Q: What surface of the target does this binder cover?

A: The target is a DUF211 domain-containing protein. The 89-residue minibinder lays its first strand along a strand near the target's C-terminus, while its helices cover adjoining side chains and the N-terminus. Every structure and outcome here is computed, not measured.

Q: The target sequence is: MADVRRIVLDVLIPHDPSLLEFTDRIAEVDGVGGATATVVELDEDVQNLTVAVEGQRLEYEAIEATIEDLGGTIHSVDQVACGERVVERRPTPQDG

The starting binder, our first reference, is: SSAELLEIEIREEGGKLILTFRLDNEEYEAVSKNIDVSKFAADFLAEIKEEESFEELAEVLVEKAKEYGEEFAEKLKEKVEKVLEKKKQ

The two are predicted to dock like this:
């Protein structure tokens, strides 16, 4: 079974809410294990961020809605990774 | 502990759409120009369903690729088939 594990977004946000509050709100979305926002460019009125979201089963629509509720605009979806956790190889009785 | 990974990655590089299929230590790439990467990725996200297998996700990618061009869809299908053949081994 394959789930969305990582989404990287280019986001424009106003200076309110703070970057910390923005990041915390995204991290609270169900399925999100962590969120990181990196400022790419600052303007008088907006910030351009790269937002990397990781988790076990991300729901893009929920992440999108949260960003928009905070006054942000998703400029682009820069990366999506879907993964399937395959069965780990069974360890041998000893390491050899 | 590490697990064997099976991954599909959609990204933009240099104005090109890059699709990477990764099985363990092997990578397969399909590249296309003149595709709106953000729209392709967003459309893919909107179409994936609960509990899809890797094969089902790869099929979604191929179907979406057809909307952007028959040549791209054919190239993508070839890469998908190689990955699926390896997975069965």

If the binder carries S1Y and A41L, does predicted binding get stronger?

A: Binder Ser1, at the chain's tip, hydrogen-bonds to target Glu88; Ala41, in the first helix, rests against target Val77. Predicted binding weakens instead. No reliable pose emerges; leucine may crowd the interface, but either replacement could be responsible.

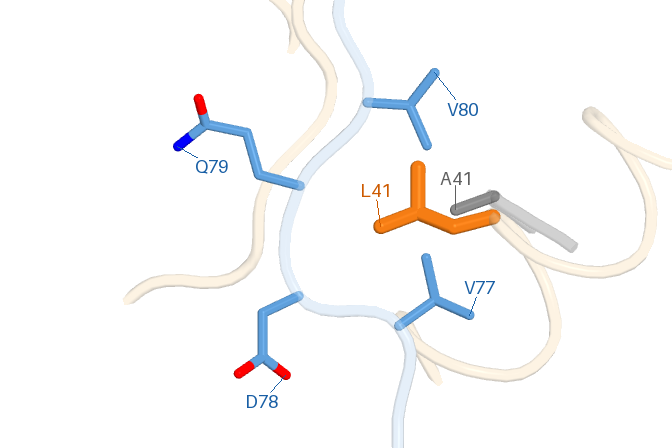
A41L is shown with the old side chain gray, the new one orange, and target Val77 through Val80 blue. Throughout, dashed lines are the polar contacts of just the one model drawn; only those that persist from model to model count as bonds in the text.

Q: Is the L5I, I8K variant predicted to bind worse?

A: On the binder's strand, Leu5 grazes target Glu84, and Ile8 shares a backbone hydrogen bond with target Cys82. Yes, predicted binding is far worse. The pose is uncertain; lysine may put charge where a hydrophobic side chain fits.

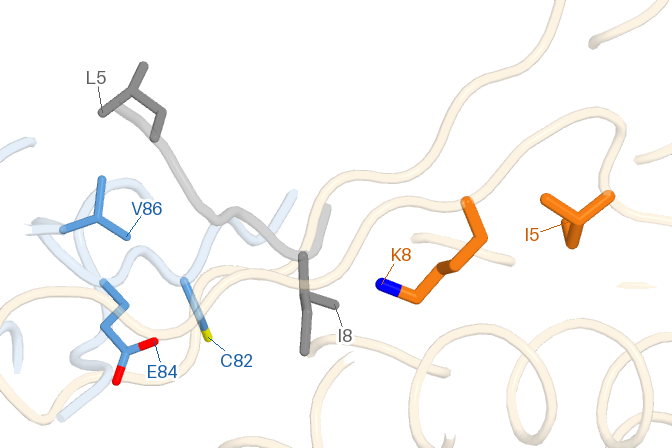
I8K and L5I are overlaid on the earlier pose beside target Cys82, Glu84 and Val86.

Q: Is modelled binding diminished with E4D and L45N?

A: Binder Glu4 pairs backbones with target Val86, while first-helix Leu45 nestles against target Val4, Tyr60 and Val80. Yes, modelled binding is greatly diminished. No dependable complex results, perhaps because polar asparagine suits that hydrophobic patch poorly.

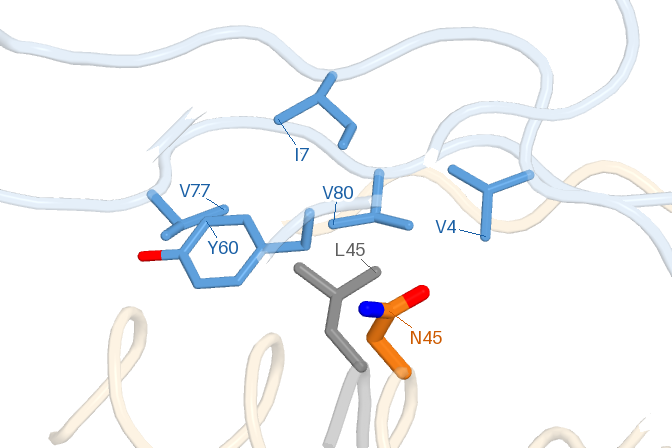
L45N is shown with target Val4, Ile7, Tyr60, Val77 and Val80.

Q: Are I8R and E52Q expected to make the binder stick better?

A: Binder Ile8 and loop residue Glu52 bond through their backbones to target Cys82 and Ala2, respectively. No, expected binding is much worse. Placement is unresolved, and charge at position 8 is again a suspect.

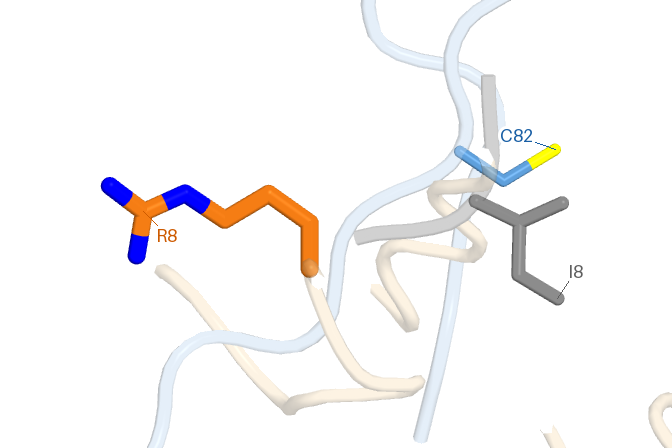
I8R is overlaid on the earlier pose beside target Cys82.

Q: How do L45F and F54W affect predicted complex formation?

A: Binder Leu45 covers the target's hydrophobic patch; Phe54, in the second helix, brushes target Ala2 and Glu84. Complex formation is predicted to be strongly disfavoured. There is no trustworthy pose, but the larger side chains may not fit.

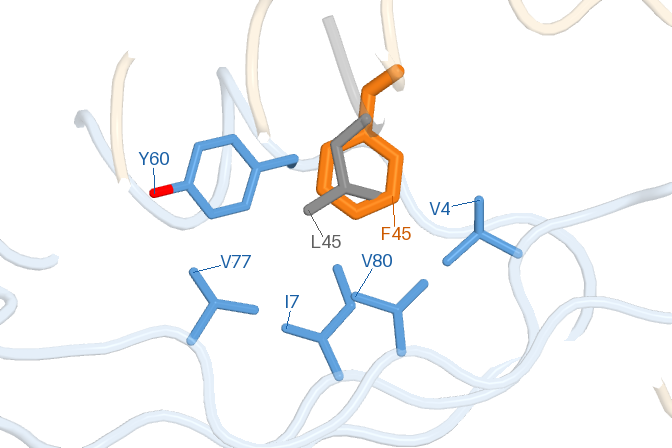
L45F appears among target Val4, Ile7, Tyr60, Val77 and Val80.

Q: Are L5D and E50G positive, negative or null for computed affinity?

A: Binder Leu5 only grazes target Glu84, and loop residue Glu50 has no lasting target contact. Strongly positive, by prediction, so this becomes the reference. Asp5 lightly touches target Glu84, Arg85 and Val86, Gly50 makes no steady contact, and binder Glu9 loses its salt bridge to target Arg6. These contacts do not explain the gain, though aspartate may complement the charge of target Arg85.

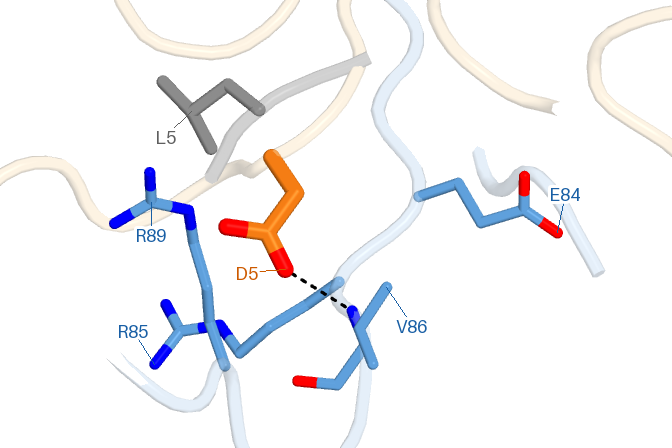
L5D is shown with target Glu84, Arg85, Val86 and Arg89.

Q: If this reference carries F44V and S53F, does predicted binding strengthen?

A: Binder Phe44, in the first helix, lies against target Val80 and Cys82; loop residue Ser53 skims target Met1 and Ala2. No, predicted binding weakens sharply. The pose is unreliable; valine may leave a gap where the ring sat.

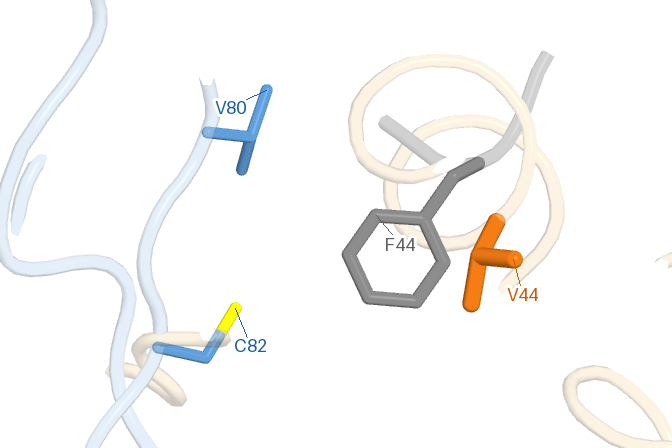
F44V is overlaid on the earlier pose beside target Val80 and Cys82.

Q: Is the E7F, S38M variant expected to bind worse?

A: Binder strand residue Glu7 brushes target Cys82 and Gly83. First-helix Ser38 touches target Ser76 and hydrogen-bonds to the backbone of target Val77. Yes, predicted binding is far worse. No clear pose emerges; methionine's lack of a hydroxyl may contribute.

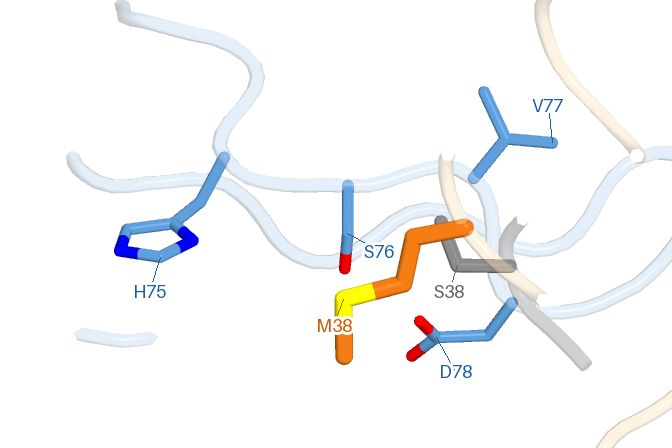
S38M is shown with target His75, Ser76, Val77 and Asp78.

Q: Is computed binding diminished with E4H and E9V?

A: On the reference's strand, Glu4 now only grazes target Glu84 and Arg85, while Glu9 meets target Gln79. No, modelled binding is enhanced, and this becomes the reference. Binder His4 and Ser2 gain backbone bonds to target Val86 and Glu88, respectively; Val9 touches target Gln79 and Ala81. Valine's preference for strands and reduced negative charge beside an acidic stretch may both help.

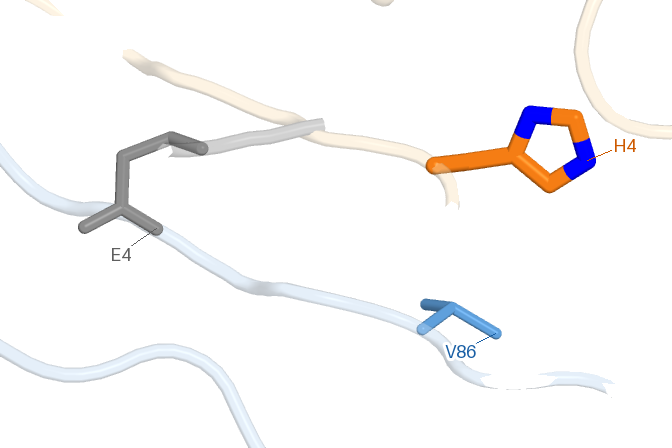
E4H is shown beside target Val86, with the old binder overlaid on the new pose.

Q: Are S38G and F54V predicted to make it stick better?

A: Binder Ser38 holds target Ser76 and Val77, and Phe54's backbone hydrogen-bonds to target Glu84. No, expected binding is much worse. Val54 contacts target Ala2, Gly83 and Glu84, but Gly38 loses serine's hydrogen bond, and the backbone bonds to target Val86 and Glu88 disappear. Both ends of the interface seem to loosen.

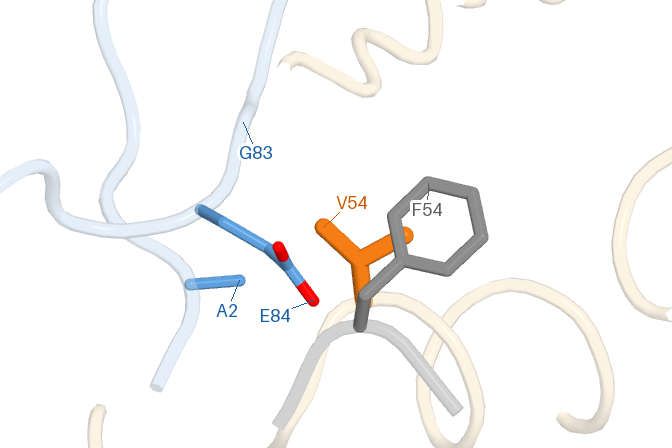
F54V is shown with target Ala2, Gly83 and Glu84.

Q: What do V9P and I10G do to modelled complex formation?

A: Mid-strand, binder Val9 touches target Gln79 and Ala81, while Ile10 both packs and pairs backbones with target Val80. Formation is predicted to be strongly disfavoured. Placement is uncertain. Proline lacks a backbone NH and glycine is very flexible, so the strand probably suffers.

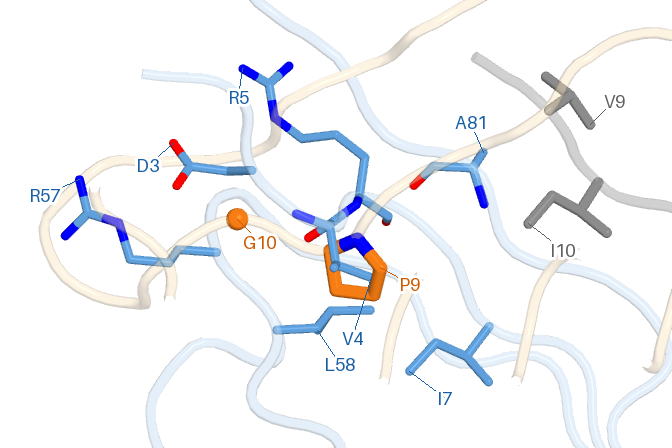
V9P and I10G are overlaid on the earlier pose, with target residues including Val4, Ile7 and Ala81.

Q: How do S2A and S38R rate for computed affinity?

A: Near the binder's tip, Ser2 bonds to target Glu88 through backbone and side chain; Ser38 bonds to target Val77. Strongly negative, by prediction. Ala2 loses steady contact, Arg38 keeps only packing against target Ser76, and binder Glu12 loses its backbone bond to target Asp78. Either missing hydroxyl could matter.

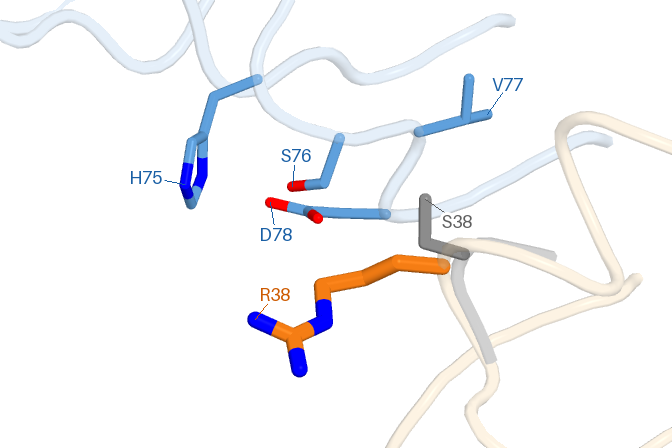
S38R appears beside target His75, Ser76, Val77 and Asp78.

Q: With E12H and A41K, does modelled binding get stronger?

A: Binder strand residue Glu12 pairs with target Asp78, and Ala41 sits against target Val77. No, predicted binding weakens greatly. His12 keeps the backbone bond and Lys41 reaches target Ser76 and Val77, but binder Ser38 loses its hold on both, and Ile10 stops packing against target Val80. Lysine's bulk may displace the helix.

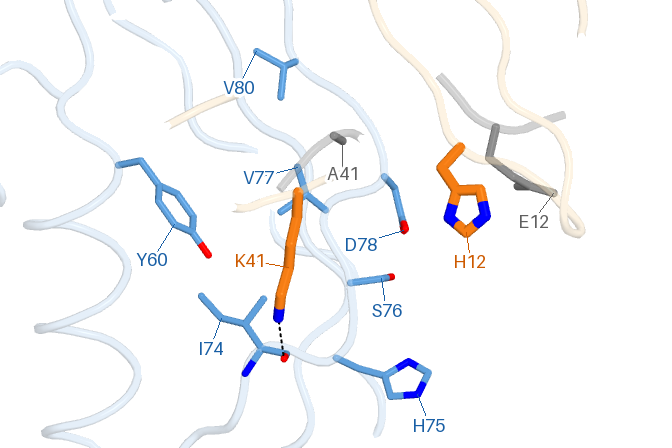
A41K and E12H are shown with target residues including Ser76, Val77 and Asp78.

Q: Is the A42V, L57Y variant predicted to bind worse?

A: Binder Ala42, in the first helix, scarcely reaches target Val77; second-helix Leu57 contacts target Ala2 and Cys82. No, predicted binding is better, and this step supplies the new reference. Val42 packs against target Val77. Tyr57 keeps leucine's contacts, adds target Asp3 and hydrogen-bonds to target Ala2's backbone. Binder Lys49 gains a salt bridge to target Glu61, and Phe54 settles against target Glu84. Fuller packing and the added polar contacts plausibly help.

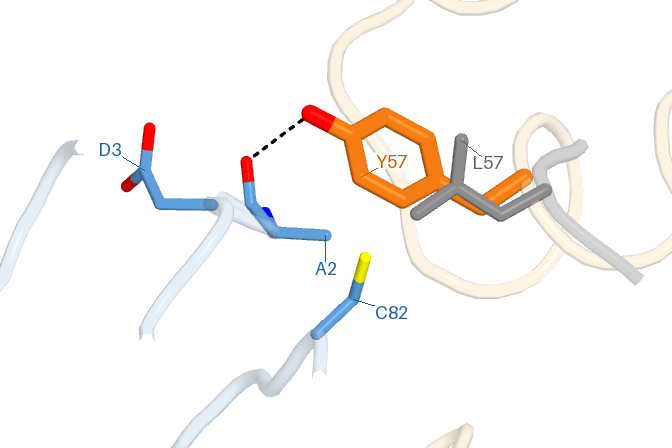
L57Y is shown with target Ala2, Asp3 and Cys82.

Q: Is predicted binding diminished with L6A and F44G?

A: Binder strand residue Leu6 pairs backbones with target Glu84, and Phe44 covers target Val80 and Cys82. Yes, modelled binding is greatly diminished. No convincing pose remains; stripping hydrophobic bulk may undermine both interface and fold.

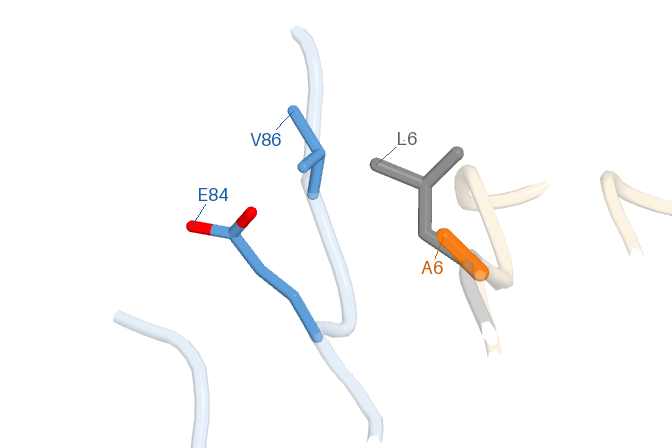
L6A is overlaid on the earlier pose beside target Glu84 and Val86.

Q: Are I8Y and V42I expected to make the reference stick better?

A: Binder Ile8 pairs with target Cys82, and Val42 touches target Val77. No, expected binding is worse. Tyr8 keeps the backbone bond and Ile42 additionally reaches target Tyr60, but binder Ser2 loses its bonds to target Glu88. The extra bulk may shift the fit.

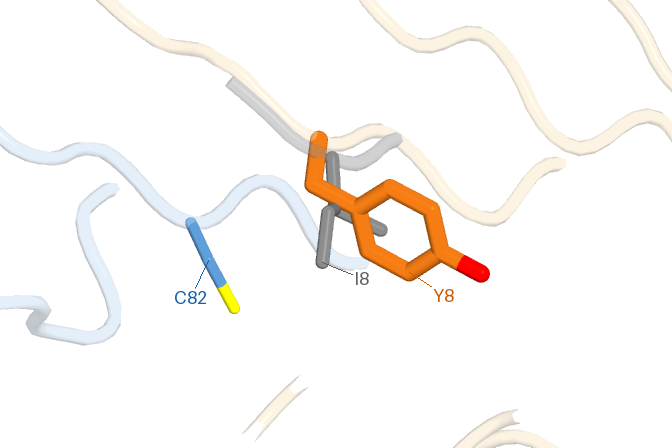
I8Y is shown beside target Cys82.

Q: Which design is best overall?

A: The one carrying E4H, L5D, E9V, A42V, E50G and L57Y. It is predicted to bind far better than the start, with a confidently modelled interface where binder Asp5 forms a salt bridge with target Arg85.

Its sequence is: SSAHDLEIVIREEGGKLILTFRLDNEEYEAVSKNIDVSKFAVDFLAEIKGEESFEEYAEVLVEKAKEYGEEFAEKLKEKVEKVLEKKKQ

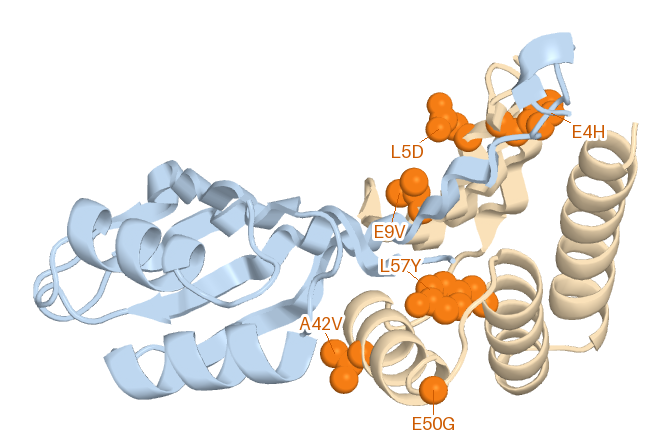
The final complex shows the target pale blue, the binder pale orange, and side chains changed from the start as orange spheres.

Q: What does this target want from a binder?

A: The predictions favour a continuous strand whose positions 2, 4, 6, 8, 10 and 12 pair backbones with target Glu88, Val86, Glu84, Cys82, Val80 and Asp78. Along it, they favour Ser2, His4, Asp5 and Val9, with hydrophobic Leu6, Ile8 and Ile10.

In the binder's helices, they favour Ser38's hydroxyl, small Ala41 and compact Val42 around target Val77; aromatic Phe44 over target Val80 and Cys82; Leu45 on the hydrophobic patch; and Tyr57 beside the target's N-terminus.

Because replacements come in pairs, individual preferences remain inferences. The predictions argue against charge at binder position 8, proline or glycine mid-strand, replacing Ser38, enlarging Ala41, shrinking Phe44, and making Leu45 polar or aromatic.